An isoleucine at the start of a helix, just past a short loop, was the landmark of this site on centromere protein X from Gastropoda. The binder was an 85-residue miniprotein with three helices. Every structure was computed rather than measured, as was every verdict on whether binding rose, fell or held.

Target sequence: MSAKGATFKKNTVGAVLEQYFKDKKVSVKGNALILVTELFRVFVKEALSRAADQAKNEGDTRVTIEHFEKILAQLLLDM

Starting binder: SSSDEDDEDAARKRQTHKILRKPFLGQLRAAVGPGGKVDEDKVDELIDVLLDADGVYSPEEMVEVSDEVADKVVALMLAASSASN

Co-folded model of the target and the binder:
């Protein structure tokens, strides 16, 4: 089940595209906007999860913009 | 002082908004192509959806609501964009 990592950070964008294409039989070139919005959906979910983990690791009871900023730079680099 | 912390948080929100704005607009513009349109005000609204979560959720709550937040962002992103074809 090595492909299961599509929901986590390894090759996140590429893995999502491959899985989406295989599962949906959707033409990528026919609807670039839908594809980009799905990539952003994955990105947003990953960013929120990482921000929550950051807050938890710092012992904070609320997830704040500072936590989001800390993980956002690294997340953008991993793209 | 709490007043100083509120000013710093507002400045961080503005900076984070700027950081997100450029790649969000860039990717949407590329996706809709040269004949497409991207409503920049709608892009600003969707970024604000993300930033409005500041201080609202515990870590556990944030994970639980992440699908719903992502769905709202995607809906606004689609509303912001018109493809030429």
């Amino acid at each position: 089940m090595s492909a299961k990592g599509a929901t986590f950070k390894k090759n996140t964008v590429g893995a999502v595209l491959e899985q989406y294409f295989k599962d949906k039989k959707v033409s990528v070139k026919g609807n670039a906007l839908i594809l980009v919005t799905e990539l952003f959906r994955v990105f947003v979910k990953e960013a929120l999860s990482r921000a929550a983990d950051q807050a938890k690791n710092e012992g904070d009871t609320r997830v704040t913009i500072e936590h989001f900023e800390k993980i956002l730079a690294q997340l953008l680099l991993d793209m | 002082s709490s007043s100083d912390e509120d000013d710093e948080d507002a400045a961080r929100k503005r900076q984070t908004h700027k950081i997100l704005r450029k790649p969000f607009l860039g990717q949407l513009r590329a996706a809709v192509g040269p004949g497409g349109k991207v409503d920049e005000d709608k892009v600003d609204e969707l970024i604000d959806v993300l930033l409005d979560a500041d201080g609202v959720y515990s870590p556990e709550e944030m994970v639980e609501v992440s699908d719903e937040v992502a769905d709202k962002v995607v809906a606004l992103m689609l509303a912001a964009s018109s493809a030429s074809n």

The first design carried the binder mutations Gln27→Pro + Gly36→Ala. Gln27, in helix 1, lay against target Phe40, while the loop residue Gly36 had no lasting contact. The pair was predicted to be tolerated, and the start remained the best design so far. Pro27 touched target Val36 as well as Phe40, with no evident benefit.

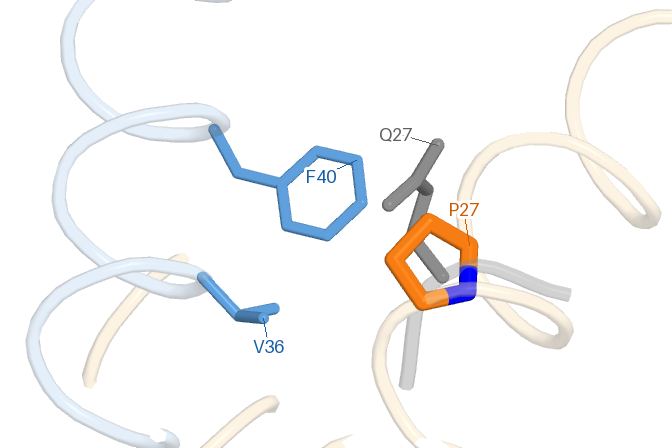
Gln27→Pro beside target Val36 and Phe40, with the old side chain gray, the new one orange and target residues blue. Only one of the repeated predictions is pictured each time, with dashes for its possible hydrogen bonds; the text follows the consensus of the predictions, so the two can differ.

Val56→Asp + Ser58→Leu altered the loop before helix 3, where Val56 made a backbone hydrogen bond to target Arg62 and Ser58 grazed target residues 61–63. This design ranked far worse and could not be placed reliably on the target. Either mutation may have disturbed the loop shape needed for backbone pairing.

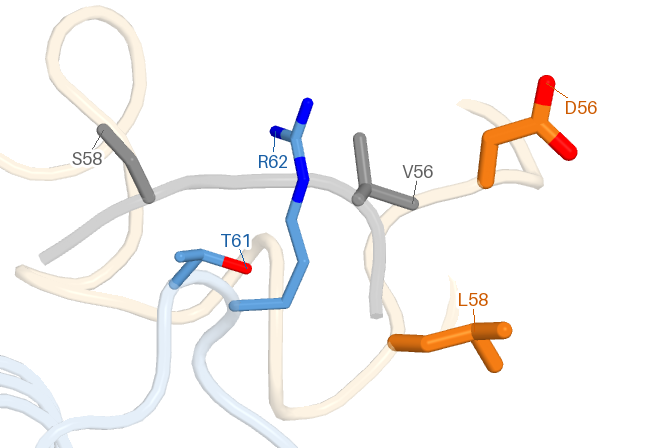
Val56→Asp + Ser58→Leu overlaid on the earlier pose, near target Thr61 and Arg62.

In helix 3, Asp67→Ala + Val69→Asp replaced a salt bridge to target Lys45 and a nonpolar contact with target Leu48. The predicted loss was large, and no dependable pose emerged. Burying a carboxylate against leucine is a plausible cause, although the missing salt bridge could have contributed.

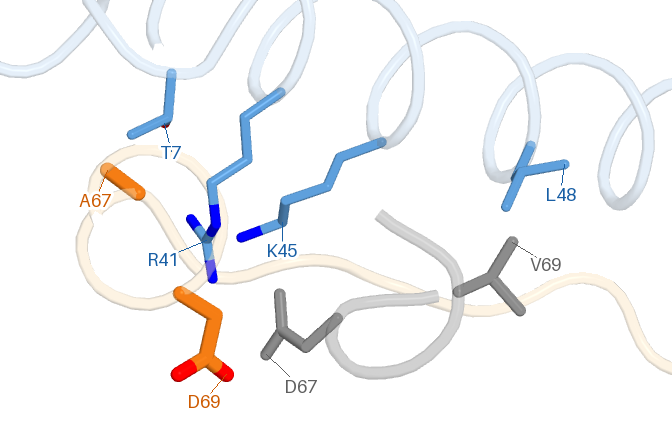
Asp67→Ala + Val69→Asp overlaid on the earlier pose, with target Thr7, Arg41, Lys45 and Leu48.

Gln15→Arg + Thr16→Ile changed neighbors in helix 1. Gln15 only brushed target Glu69, whereas Thr16 hydrogen-bonded to it and rested on target Ile65 and Phe68. The design ranked better and became the best design so far. Arg15 formed a salt bridge with Glu69, and Ile16 covered target Ile65, Phe68, Glu69 and Leu72. The pair seemed to divide the work, one meeting the charge and the other the nonpolar patch, though their shares of the gain were not separated.

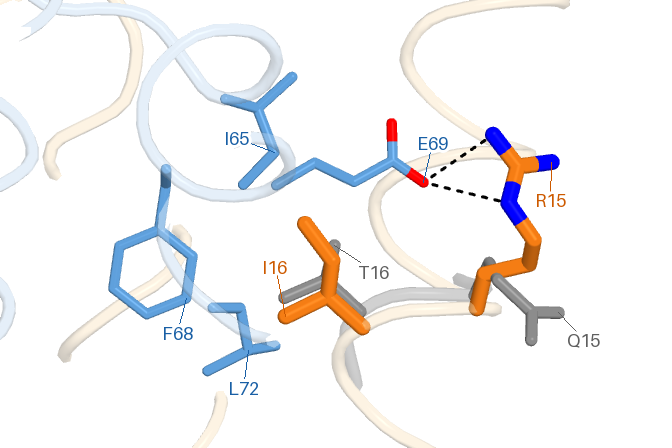
Gln15→Arg + Thr16→Ile with target Ile65, Phe68, Glu69 and Leu72.

On that background, Arg12→Asn shortened a helix 1 side chain that lay along target Ile65 and formed salt bridges with target Glu66 and Glu69. Predicted affinity was much lower. Asn12 kept only the Ile65 contact, suggesting that arginine's reach and positive charge mattered at this acidic edge.

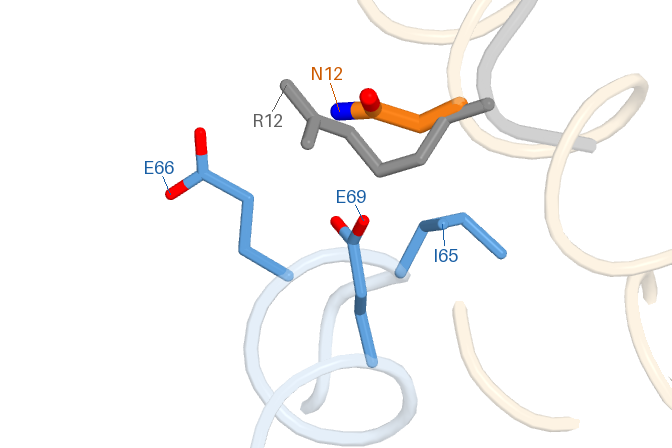
Arg12→Asn with target Ile65, Glu66 and Glu69.

Ile16→Asn put an amide in place of the side chain spanning target Ile65, Phe68, Glu69 and Leu72. It was predicted to be severely damaging. Asn16 hardly reached Ile65, and binder Arg12 lost its packing too, so the isoleucine probably helped seat this stretch of helix 1.

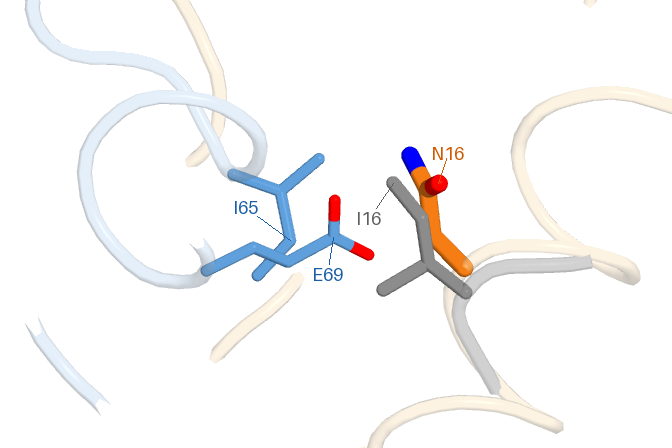
Ile16→Asn near target Ile65 and Glu69, with the old binder overlaid on the new pose.

Next came Tyr57→Glu + Ala70→Arg. The loop backbone at Tyr57 paired with that of target Val63, and Ala70 in helix 3 sat against target Arg41, Val44 and Lys45. The design ranked far worse, leaving its placement uncertain. An arginine between two basic target residues could have been crowded and repelled, but the loss of the tyrosine ring may also have mattered.

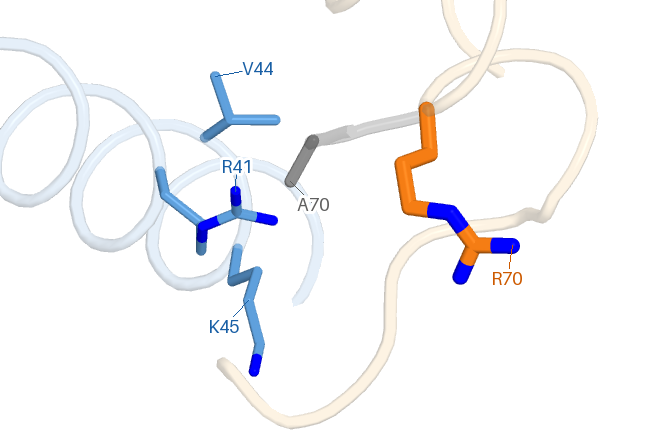
Ala70→Arg overlaid on the earlier pose, with target Arg41, Val44 and Lys45.

Asp54→Arg + Asp67→Pro replaced two acids. Asp54, in the loop, touched target Ile65 and hydrogen-bonded to its backbone, while Asp67 paired with target Lys45. A large predicted loss followed, without a trustworthy pose. Proline may have distorted helix 3, and arginine may have suited the largely nonpolar surroundings of position 54 poorly.

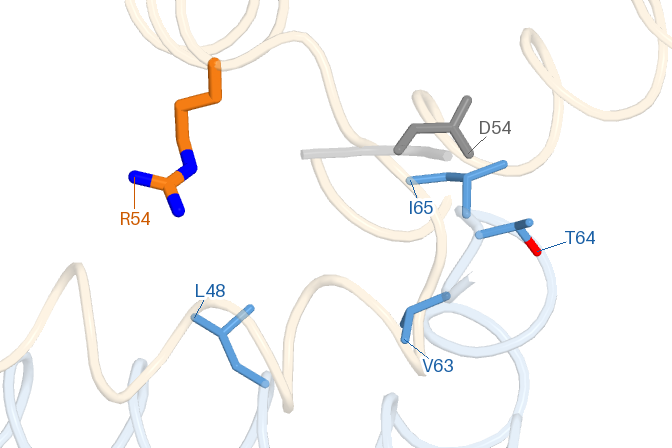
Asp54→Arg overlaid on the earlier pose, with target Leu48, Val63, Thr64 and Ile65.

Glu60→Asp + Met62→Tyr lay early in helix 3. Glu60 skimmed target Lys56, and Met62 nestled among target Leu48, Ala52 and Val63. Predicted affinity was far lower, and the complex had no clear geometry. A rigid, hydroxyl-bearing ring perhaps could not fit where flexible methionine had, although it was not tested alone.

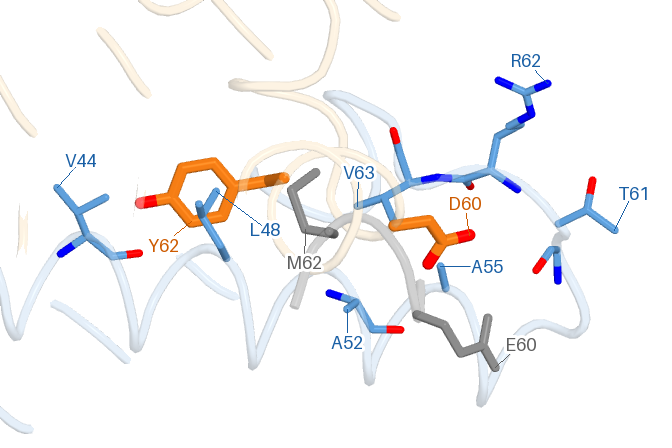
Glu60→Asp + Met62→Tyr overlaid on the earlier pose, with target residues including Leu48, Ala52 and Val63.

Ile16→Met + Ala70→Val exchanged nonpolar residues at two sites, one facing the patch around target Phe68 and the other facing target Arg41, Val44 and Lys45. This design ranked worse. Both new side chains kept the same partners, but packing shifted elsewhere: binder Val73 left target Val44, for example, while binder Leu51 reached target Ile65. The contacts did not clearly explain the loss.

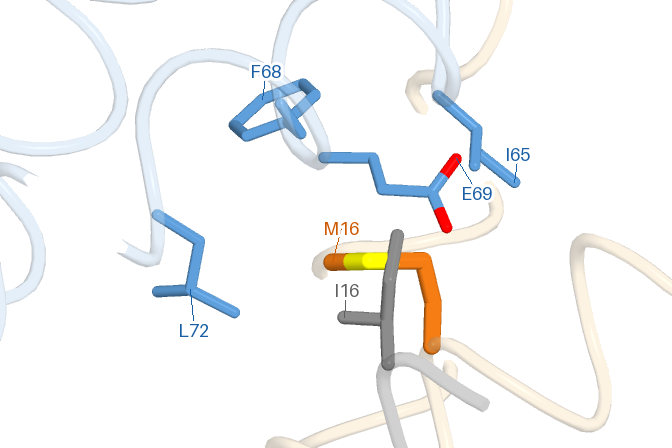
Ile16→Met with target Ile65, Phe68, Glu69 and Leu72.

Val56→Met changed the loop residue that hydrogen-bonded to target Arg62. Predicted affinity was essentially unchanged, and the mutation was not kept. Met56 made the same backbone bond, which evidently did not require valine.

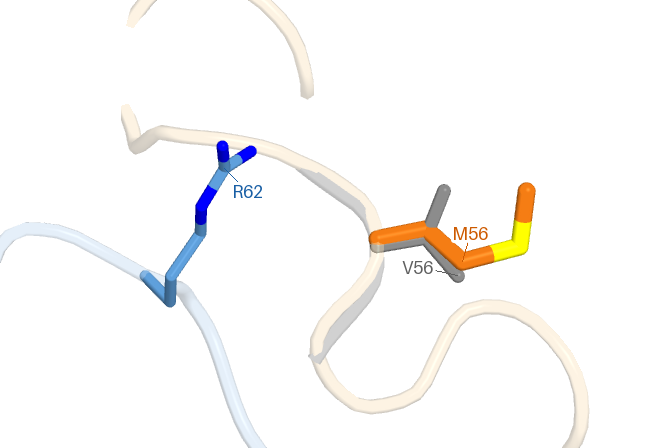
Val56→Met beside target Arg62.

Lys13→Arg + Met77→Ala involved helix 1, where Lys13 leaned on target Ile65, and helix 3, where Met77 covered target Val36, Thr37 and Phe40. The combination was predicted to be advantageous, and both mutations were carried forward. Arg13 scarcely touched Ile65 and Ala77 retained only Phe40, which binder Leu46 now also reached. A smaller residue may have eased packing around that ring, but the contacts gave no clear explanation and neither mutation was isolated.

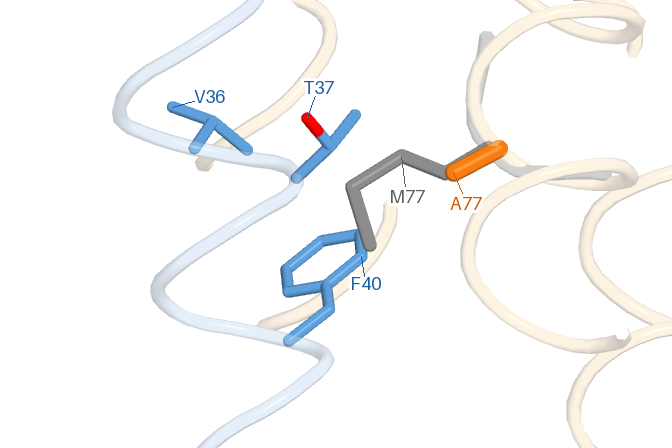
Met77→Ala with target Val36, Thr37 and Phe40.

Ser66→Ile + Asn85→Phe replaced a helix 3 serine touching target Leu48 and a terminal residue with no regular partner. The ranking stayed about level, so neither was retained. Ile66 reached target Lys45 and Ser49 as well as Leu48, while Phe85 found no stable contact. Touching more residues did not in itself bring a predicted gain.

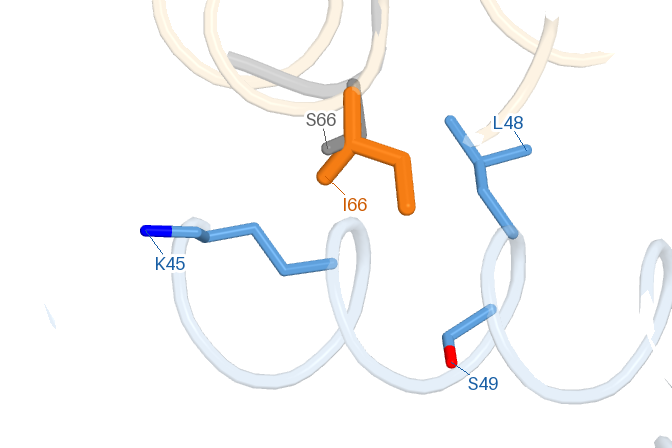
Ser66→Ile with target Lys45, Leu48 and Ser49.

Asp54→Phe put an aromatic ring in place of the loop acid that hydrogen-bonded to the backbone of target Ile65. Predicted affinity was higher, making this the best design so far. Phe54 contacted target Leu48, Ala51, Val63, Thr64, Ile65 and Phe68. Filling this mostly hydrophobic pocket probably outweighed the lost hydrogen bond.

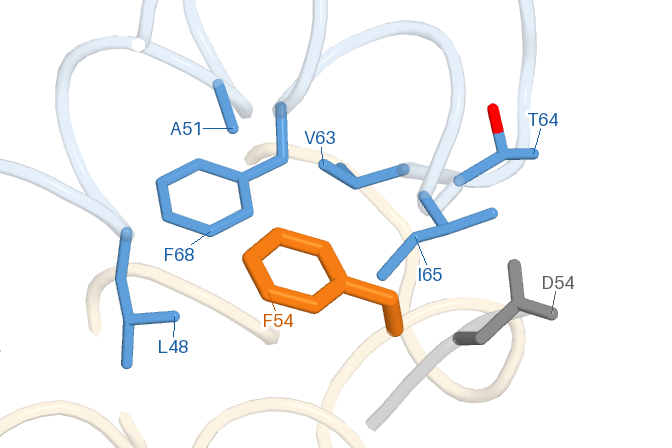
Asp54→Phe with target Leu48, Ala51, Val63, Thr64, Ile65 and Phe68.

With Phe54 in place, Gln27→Val altered the helix 1 residue lying on target Val36 and Phe40. The change was predicted to be neutral and was not adopted. Val27 kept Val36 and traded Phe40 for target Leu39, consistent with a permissive position that had also accepted proline.

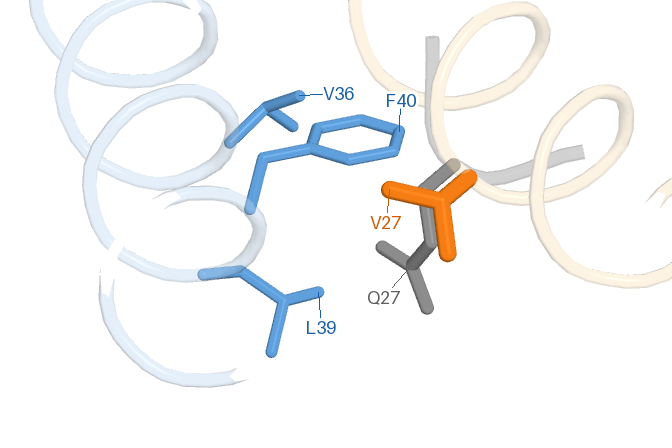
Gln27→Val with target Val36, Leu39 and Phe40.

Ile16→Asn + Asp67→Trp replaced the isoleucine on the patch around target Phe68 and the acid paired with target Lys45. The design ranked worse. Asn16 touched target Phe68 and hydrogen-bonded to Glu69 but no longer covered Ile65 or Leu72, and Trp67 lay on target Arg41 and Lys45 without a salt bridge. Reduced nonpolar cover at position 16 likely contributed. The loss was milder than for Ile16→Asn alone, possibly because Phe54 or another intervening change steadied the interface, or because Trp67 compensated.

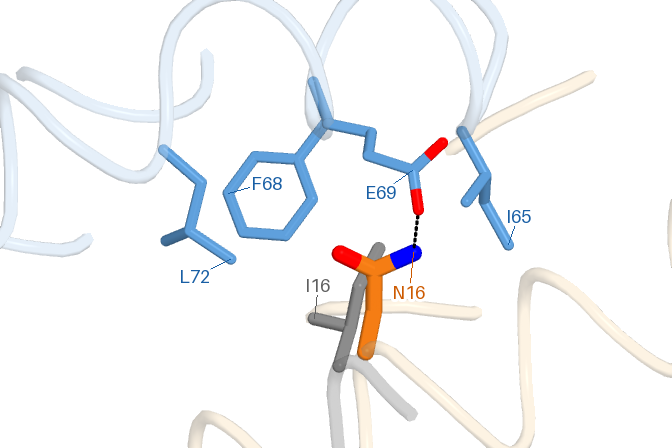
Ile16→Asn with target Ile65, Phe68, Glu69 and Leu72.

The best design overall carried Lys13→Arg + Gln15→Arg + Thr16→Ile + Asp54→Phe + Met77→Ala. It ranked far better than the start, and its interface was predicted with confidence.

Final binder: SSSDEDDEDAARRRRIHKILRKPFLGQLRAAVGPGGKVDEDKVDELIDVLLDAFGVYSPEEMVEVSDEVADKVVALALAASSASN

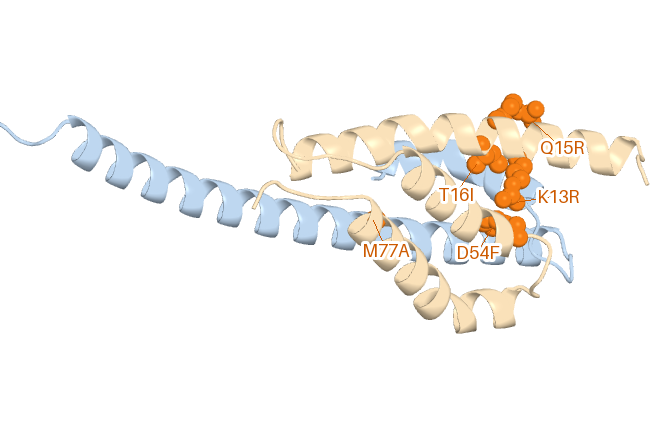
The final complex, with the target pale blue, the binder pale orange and side chains that differ from the start as orange spheres.

Overall, the predictions favored hydrophobic cover around target Ile65 and Phe68, supplied by isoleucine at binder position 16 and phenylalanine at 54, with arginines at 12 and 15 meeting target Glu69. The preferred design also paired the backbone of binder Gly55 and Tyr57 with target Val63, set Met62 and Val69 against target Leu48, and offered acids at 67 and 71 to target Lys45 and Arg41. It had small alanines at 70 and 77, although the evidence there came only from paired mutations. Binder positions 27 and 66 appeared permissive, and 56 accepted methionine.

The clearest thing to avoid was a short polar asparagine at binder position 12 or 16. Less certainly, because each came with a second mutation, the predictions disfavored acids at 56, 57 or 69, arginine at 54, bulkier residues at 62 or 70, and proline within helix 3.